Antibody replacements against the CLMP1 PB1 domain

A leucine on a strand, with basic side chains nearby, marks this site on the PB1 domain of Arabidopsis thaliana CLMP1. The binder is an antibody Fv. All structures and changes in binding here come from computation, and none from measurement.

Target: WRPLKFVYDHDIRLGQMPVNCRFKELREIVSSRFPSSKAVLIKYKDNDGDLVTITSTAELKLAESAADCILTKEPDTDKSDSVGMLRLHVVDV

Starting Fv: VH: QITLKESGPTLVKPTQTLTLTCTFSGFSLSSGGVYISWIRQPPGKALEWLALIDFDDEKSNNPSLKSRLTVTKDTSKNQVVLTMTNMDPVDTATYYCARGRIFQGMSYWGQGTLVTVSS VL: DIQMTQSPSSLSTSVGDRVTITCRASQGIEKQLAWYQQKPGKAPKLLIYEASNLKSGVASRFSGSGSGTDFTFTISSLQPEDVATYFCQQNDYYRFTFGQGTKLEIK

Modelled complex:
Amino acid sequence: WRPLKFVYDHDIRLGQMPVNCRFKELREIVSSRFPSSKAVLIKYKDNDGDLVTITSTAELKLAESAADCILTKEPDTDKSDSVGMLRLHVVDV
Amino acid sequence: QITLKESGPTLVKPTQTLTLTCTFSGFSLSSGGVYISWIRQPPGKALEWLALIDFDDEKSNNPSLKSRLTVTKDTSKNQVVLTMTNMDPVDTATYYCARGRIFQGMSYWGQGTLVTVSS
Amino acid sequence: DIQMTQSPSSLSTSVGDRVTITCRASQGIEKQLAWYQQKPGKAPKLLIYEASNLKSGVASRFSGSGSGTDFTFTISSLQPEDVATYFCQQNDYYRFTFGQGTKLEIK
């Protein structure tokens, strides 16, 4: 499972998704966690600091690759995570 | 190996600002998913979460105290600093800093420091 | 803000008895709940995270269950060293909240 931070309206909610998550599955997770919201966009921050909308499984994989590139691995003092934290911005349309 | 220790004044007068330092060792606050949290406990009462700062520089404060709290980190000194303004006798409590990982709770705690607020 | 309500507030029972403490969240928090044990004059100790995962080095008589809003902490057979106050804590939102605590004593 991949850990998630959902950023919505100045609040952060923690979540998880399968490591090989499809975009449709991510939208279902977001819909279930934010059931009162209107239609939402899901965005990630790229290497330039720009918010980029995720619209497909391929774009989700790019966001995951970016998170994994910055993964810090701590030896042996706590349970280490093999996948990076993915920060997703949930934005009302 | 992982240790945390709270330091700062033990006696504060009403209206003064409290500054507490959490000095830690055995881990990096830049490690993925790691955070340091501040918690207080008035004598004989429940734990109250105050604030956190994490590996991503994310900060969060208890909404009931938000304007009074500031949390900062200095990774070069292995320190996290809590500042709490306008102290009142009801703020008399033991103050803890604790290290956790996202989803895994806070598994390392300092010994705590009692801060008494009295005129 | 998510309120965490523990029940009972205090409990007195005998060595060897099964102990059950409940924690209710004011809204759904999935499995993002931790249980802590605190003995007088000491910092809290993490026992259980993600509702049911036992922290390494914690005795197997401790267990947790639940999801959503209703959570249960169980000691299968109470031992003298288990006299403490127990707290639940949610970490679904990145502004944590604790339950008010349950004081456990031996008759």

Numbering is sequential along each chain. Binder residues carry VH or VL, and unprefixed residues belong to the target. Initially, CDR-L3 forms backbone hydrogen bonds with I12 and with that leucine, L14, which CDR-H3 also covers. Acidic binder residues meet K5, R87, R13 and R33. Each step modifies the running best.

Step 1 makes the replacement VH D56E in CDR-H2, for a slight predicted gain. The salt bridge to K5 persists, and the longer side chain also rests against M85. An extra methylene plausibly adds reach without sacrificing charge. VH E56 carries forward.

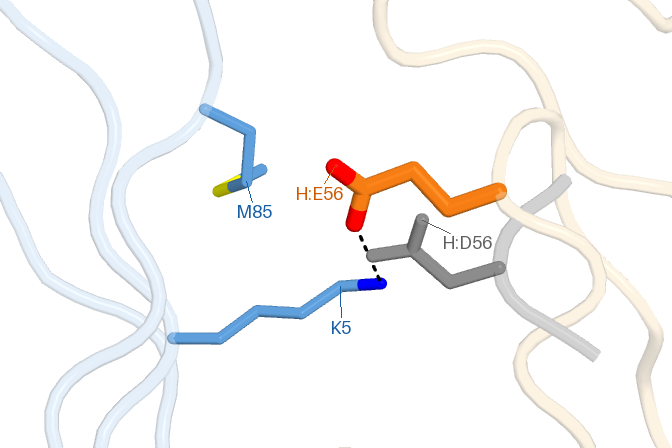
VH D56E near target K5 and M85, with the old side chain gray, the new one orange and target residues blue. Throughout, dashed lines are the polar contacts of just the one model drawn; a bond that most other predictions lack is treated as absent in the text.

Step 2 combines VH E56Y, VH R101K and VL Y93K, and computed binding goes down sharply. Beforehand, VH E56 pairs with K5, VH R101 pairs with D76, and VL Y93 lies against D11 and R13. The variant cannot be placed reliably, so its contacts are unknown. Removing an acid near K5 and adding a cation near R13 are both possible causes. The running best stands.

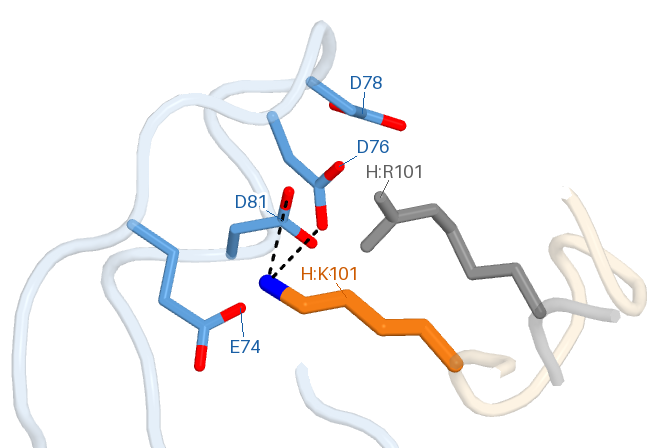
VH R101K with target E74, D76, D78 and D81.

Step 3, VH S28N with VH Q104K, leaves predicted binding about level. In CDR-H3, the lysine turns a glancing contact with D78 into a salt bridge and hydrogen-bonds to S80, while the CDR-H1 asparagine only grazes E74. VH E58 loses its bridge to K5, which may offset these additions. Neither replacement is kept.

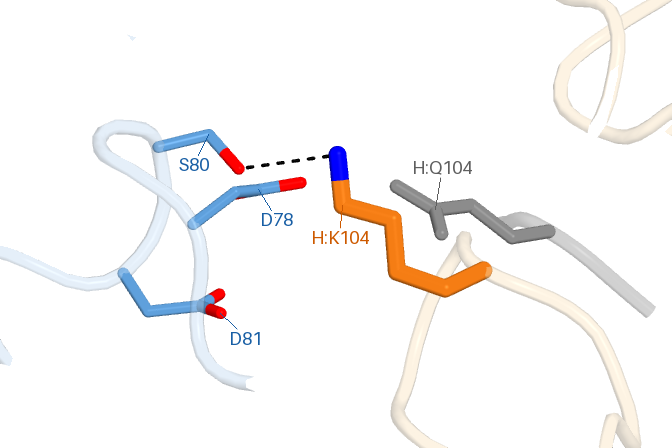
VH Q104K with target D78, S80 and D81.

Step 4 pairs VH G32Y with VL E30D and is expected to enhance affinity. Where the CDR-H1 glycine hardly reaches D81, tyrosine settles against M85 and hydrogen-bonds to its backbone. The shorter CDR-L1 acid gives up its salt bridge to R33. The tyrosine looks the likelier contributor, but the two are not tested apart. Both enter the running best.

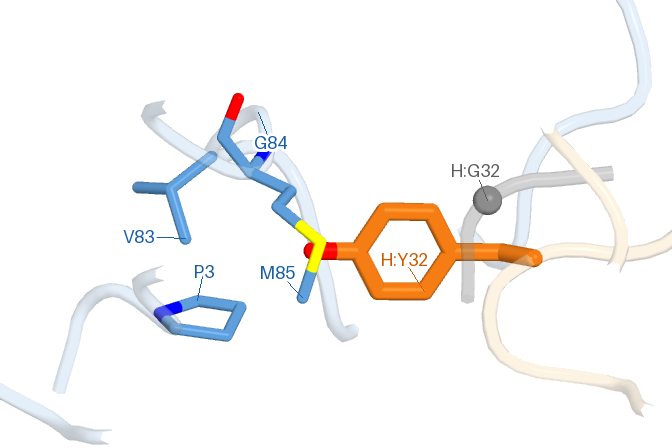
VH G32Y with target P3, V83, G84 and M85.

Step 5 brings VH D54Q, VL D92W and VL Y94W, with a large predicted loss. The original acids bridge to K5 (VH D54) and to R13 and R33 (VL D92), while VL Y94 fits against K5, I12 and L14. No dependable complex emerges afterward. Bulky indoles may crowd the backbone pairing, or the lost charges may matter. The set is dropped.

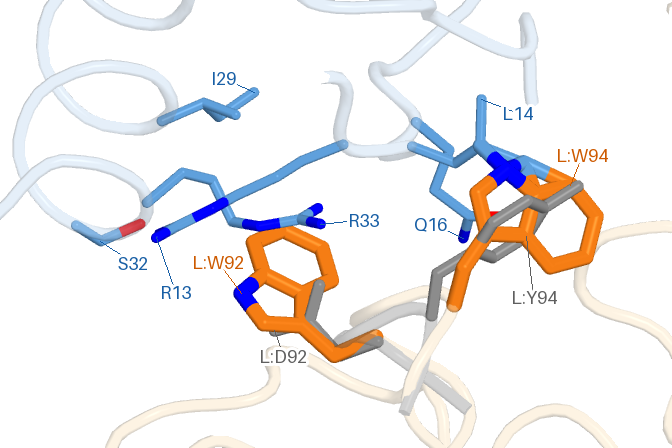
VL D92W and VL Y94W near target R13, L14, Q16 and R33, with the old binder laid onto the new pose.

Step 6, VH F103A with VL N91W, is predicted to impair binding. The CDR-H3 phenylalanine spreads across P3, L14, G15 and Q16, whereas alanine holds no lasting contact. The tryptophan merely brushes L14, as the asparagine does. The likely cost is an uncovered patch that the new ring does not fill. Neither is retained.

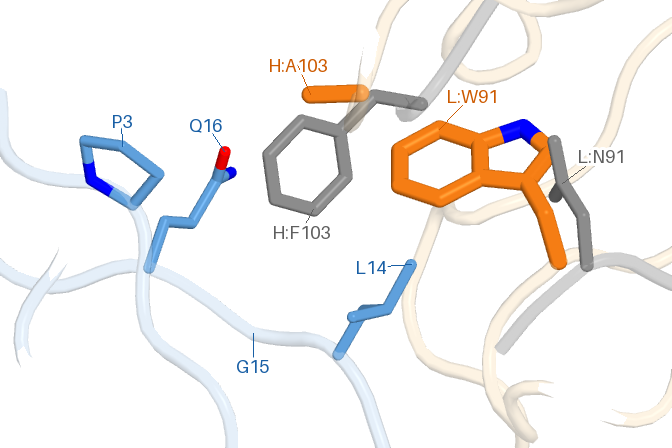
VH F103A and VL N91W with target P3, L14, G15 and Q16.

In step 7, with VH S31A, VL D92I and VL Y93S, computed binding goes up. Isoleucine surrenders the salt bridges to R13 and R33, keeps the backbone bond to L14, and leans on R33. Serine still touches R13, without the tyrosine's hydrogen bond, and VH 31 has no stable contact either way. The binder shifts, so that VL Q27 hydrogen-bonds to R13 and the R33 backbone and meets P35, while VH Y32 loses its bond to M85. The new seating may outweigh the lost charge pairs. All three carry forward.

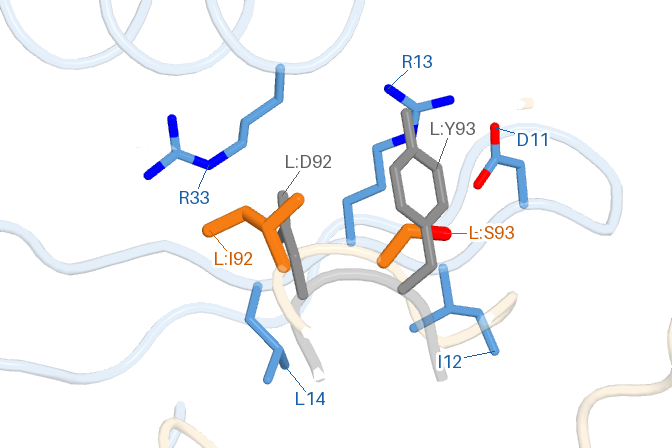
VL D92I and VL Y93S with target D11, I12, R13, L14 and R33.

Step 8 introduces VL Q32E, VL N53T and VL F96H, with essentially no predicted change. None of these positions, one in each VL loop, engages the target steadily beforehand, and afterward only the glutamate skims Q16. That fits a peripheral role. The running best is unchanged.

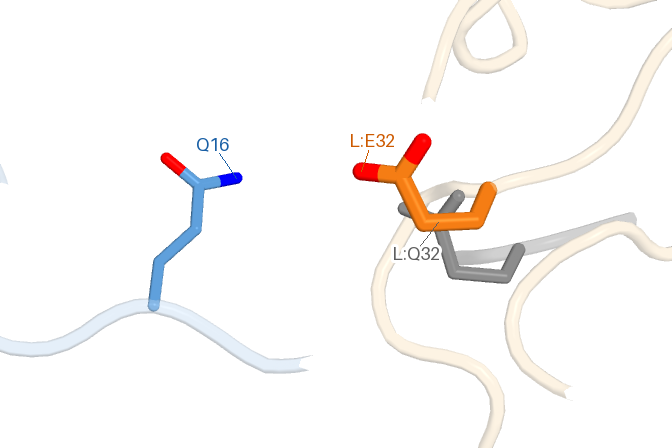
VL Q32E with target Q16.

Step 9, VH I102W with VL S93D, is expected to reduce affinity greatly. The isoleucine sits on L14 and the serine on R13, but the variant's placement is too uncertain to read. Tryptophan may be too large for the space over L14, although the aspartate cannot be excluded as a cause. Both are discarded.

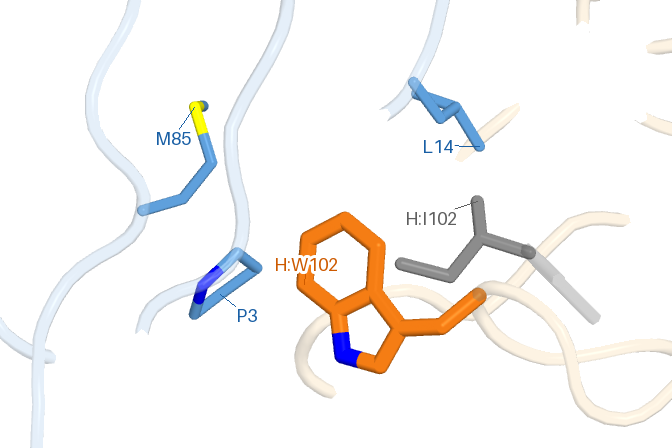
VH I102W with target P3, L14 and M85.

Step 10 makes VL I92S and VL R95Q, a predicted loss. Serine preserves the backbone bond to L14 but not the packing against R33. Glutamine only grazes H10, where arginine bonds to the H10 backbone and lies against D11. VL Q27 also lets go of R33 and P35, suggesting a looser fit along this side. The pair is set aside.

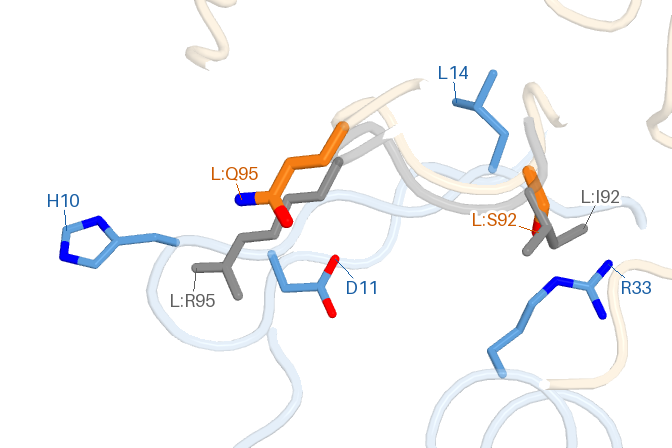
VL I92S and VL R95Q with target H10, D11, L14 and R33.

Step 11 is the single reversion VL I92D, and computed binding goes down. The salt bridges to R13 and R33 return, yet VL D30 loses the bridge it now has to R33, and VL Q27 leaves the R33 backbone and P35. This isolates a preference for isoleucine over aspartate in this background. A nonpolar side chain against R33 may let its neighbours engage, whereas an acid competes for the arginine. VL I92 stays.

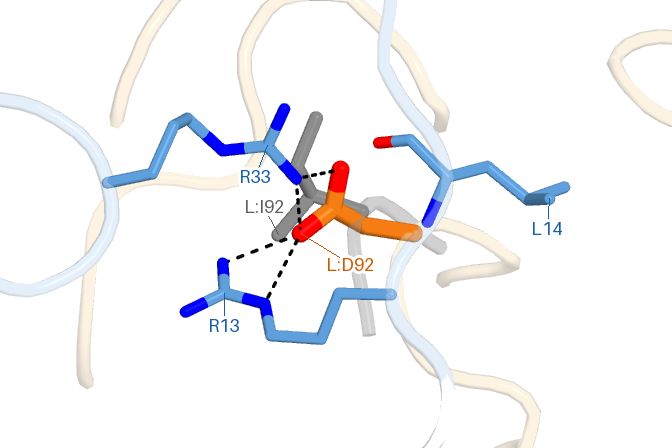
VL I92D with target R13, L14 and R33.

Step 12 joins VH I102V to VL D30Q and is predicted to impair binding. Valine still covers L14 and also touches M85. Glutamine rests on R33 but cannot form the aspartate's salt bridge, and VL Q27 again parts from R33 and P35. The lost charge is the readier explanation, though it is not isolated. Neither is adopted.

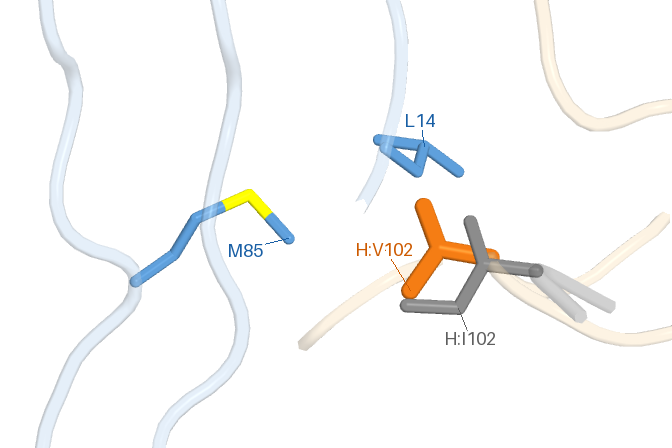
VH I102V with target L14 and M85.

Step 13, VH I36V with VH E58D, gives a predicted gain. The shorter CDR-H2 acid keeps its bridges to K5 and R87 and its contact with I12, but no longer packs against K5. VH 36 stays off the target. Elsewhere VL I92 gains packing against L14, and VL R95 loses its bond to H10. These contacts do not clearly explain the gain. Both join the running best.

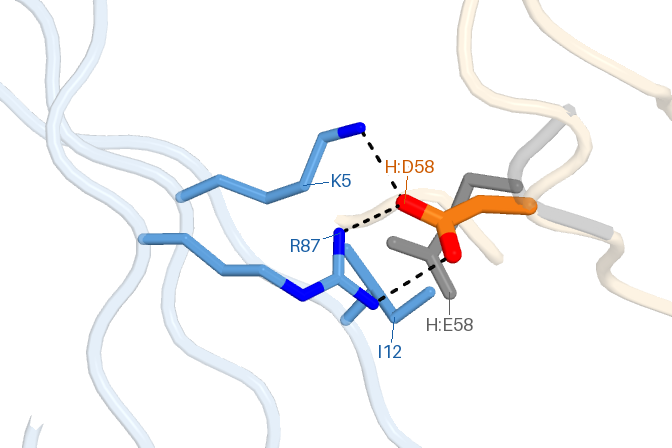
VH E58D with target K5, I12 and R87.

Step 14 tests VL Y94M alone, which is expected to reduce affinity. Methionine reproduces the tyrosine's backbone bond to I12 and its packing against I12 and L14, but VL I92 loses its packing against L14. A flat, rigid ring may support CDR-L3 better than a flexible chain. Tyrosine remains.

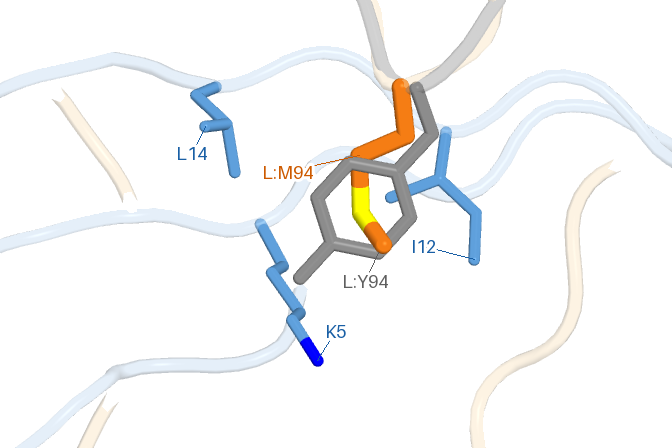
VL Y94M with target K5, I12 and L14.

The overall best is the design from step 13, with a large predicted gain over the start and a confidently modelled interface. It carries VH S31A, VH G32Y, VH I36V, VH D56E, VH E58D, VL E30D, VL D92I and VL Y93S.

Final Fv: VH: QITLKESGPTLVKPTQTLTLTCTFSGFSLSAYGVYVSWIRQPPGKALEWLALIDFEDDKSNNPSLKSRLTVTKDTSKNQVVLTMTNMDPVDTATYYCARGRIFQGMSYWGQGTLVTVSS VL: DIQMTQSPSSLSTSVGDRVTITCRASQGIDKQLAWYQQKPGKAPKLLIYEASNLKSGVASRFSGSGSGTDFTFTISSLQPEDVATYFCQQNISYRFTFGQGTKLEIK

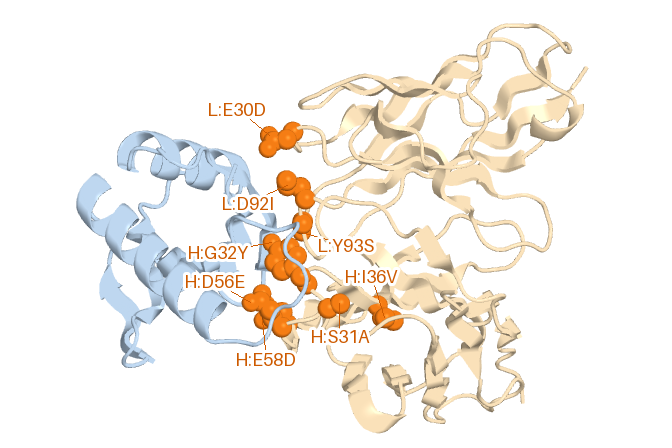
The final complex, with the target pale blue, the binder pale orange and side chains that differ from the start as orange spheres.

The predictions favor a binder that pairs its CDR-L3 backbone with I12 and L14 and covers that strand with fitted hydrophobic side chains. Single replacements support isoleucine at VL 92 and tyrosine at VL 94. Support for isoleucine at VH 102 and phenylalanine at VH 103 comes from contacts and combined replacements. Around this core, the predictions favor acids at VH 54, 56 and 58 facing the K5 and R87 patch, aspartate at VL 30 facing R33, and glutamine at VL 27 reaching R13, R33 and P35.

They disfavor aspartate at VL 92, despite its salt bridges, and methionine at VL 94. Less certainly, because these changes come only in combinations, they disfavor tryptophan around L14, removal of the VH 103 ring, and neutral replacements for the acids facing K5 or for VL D30.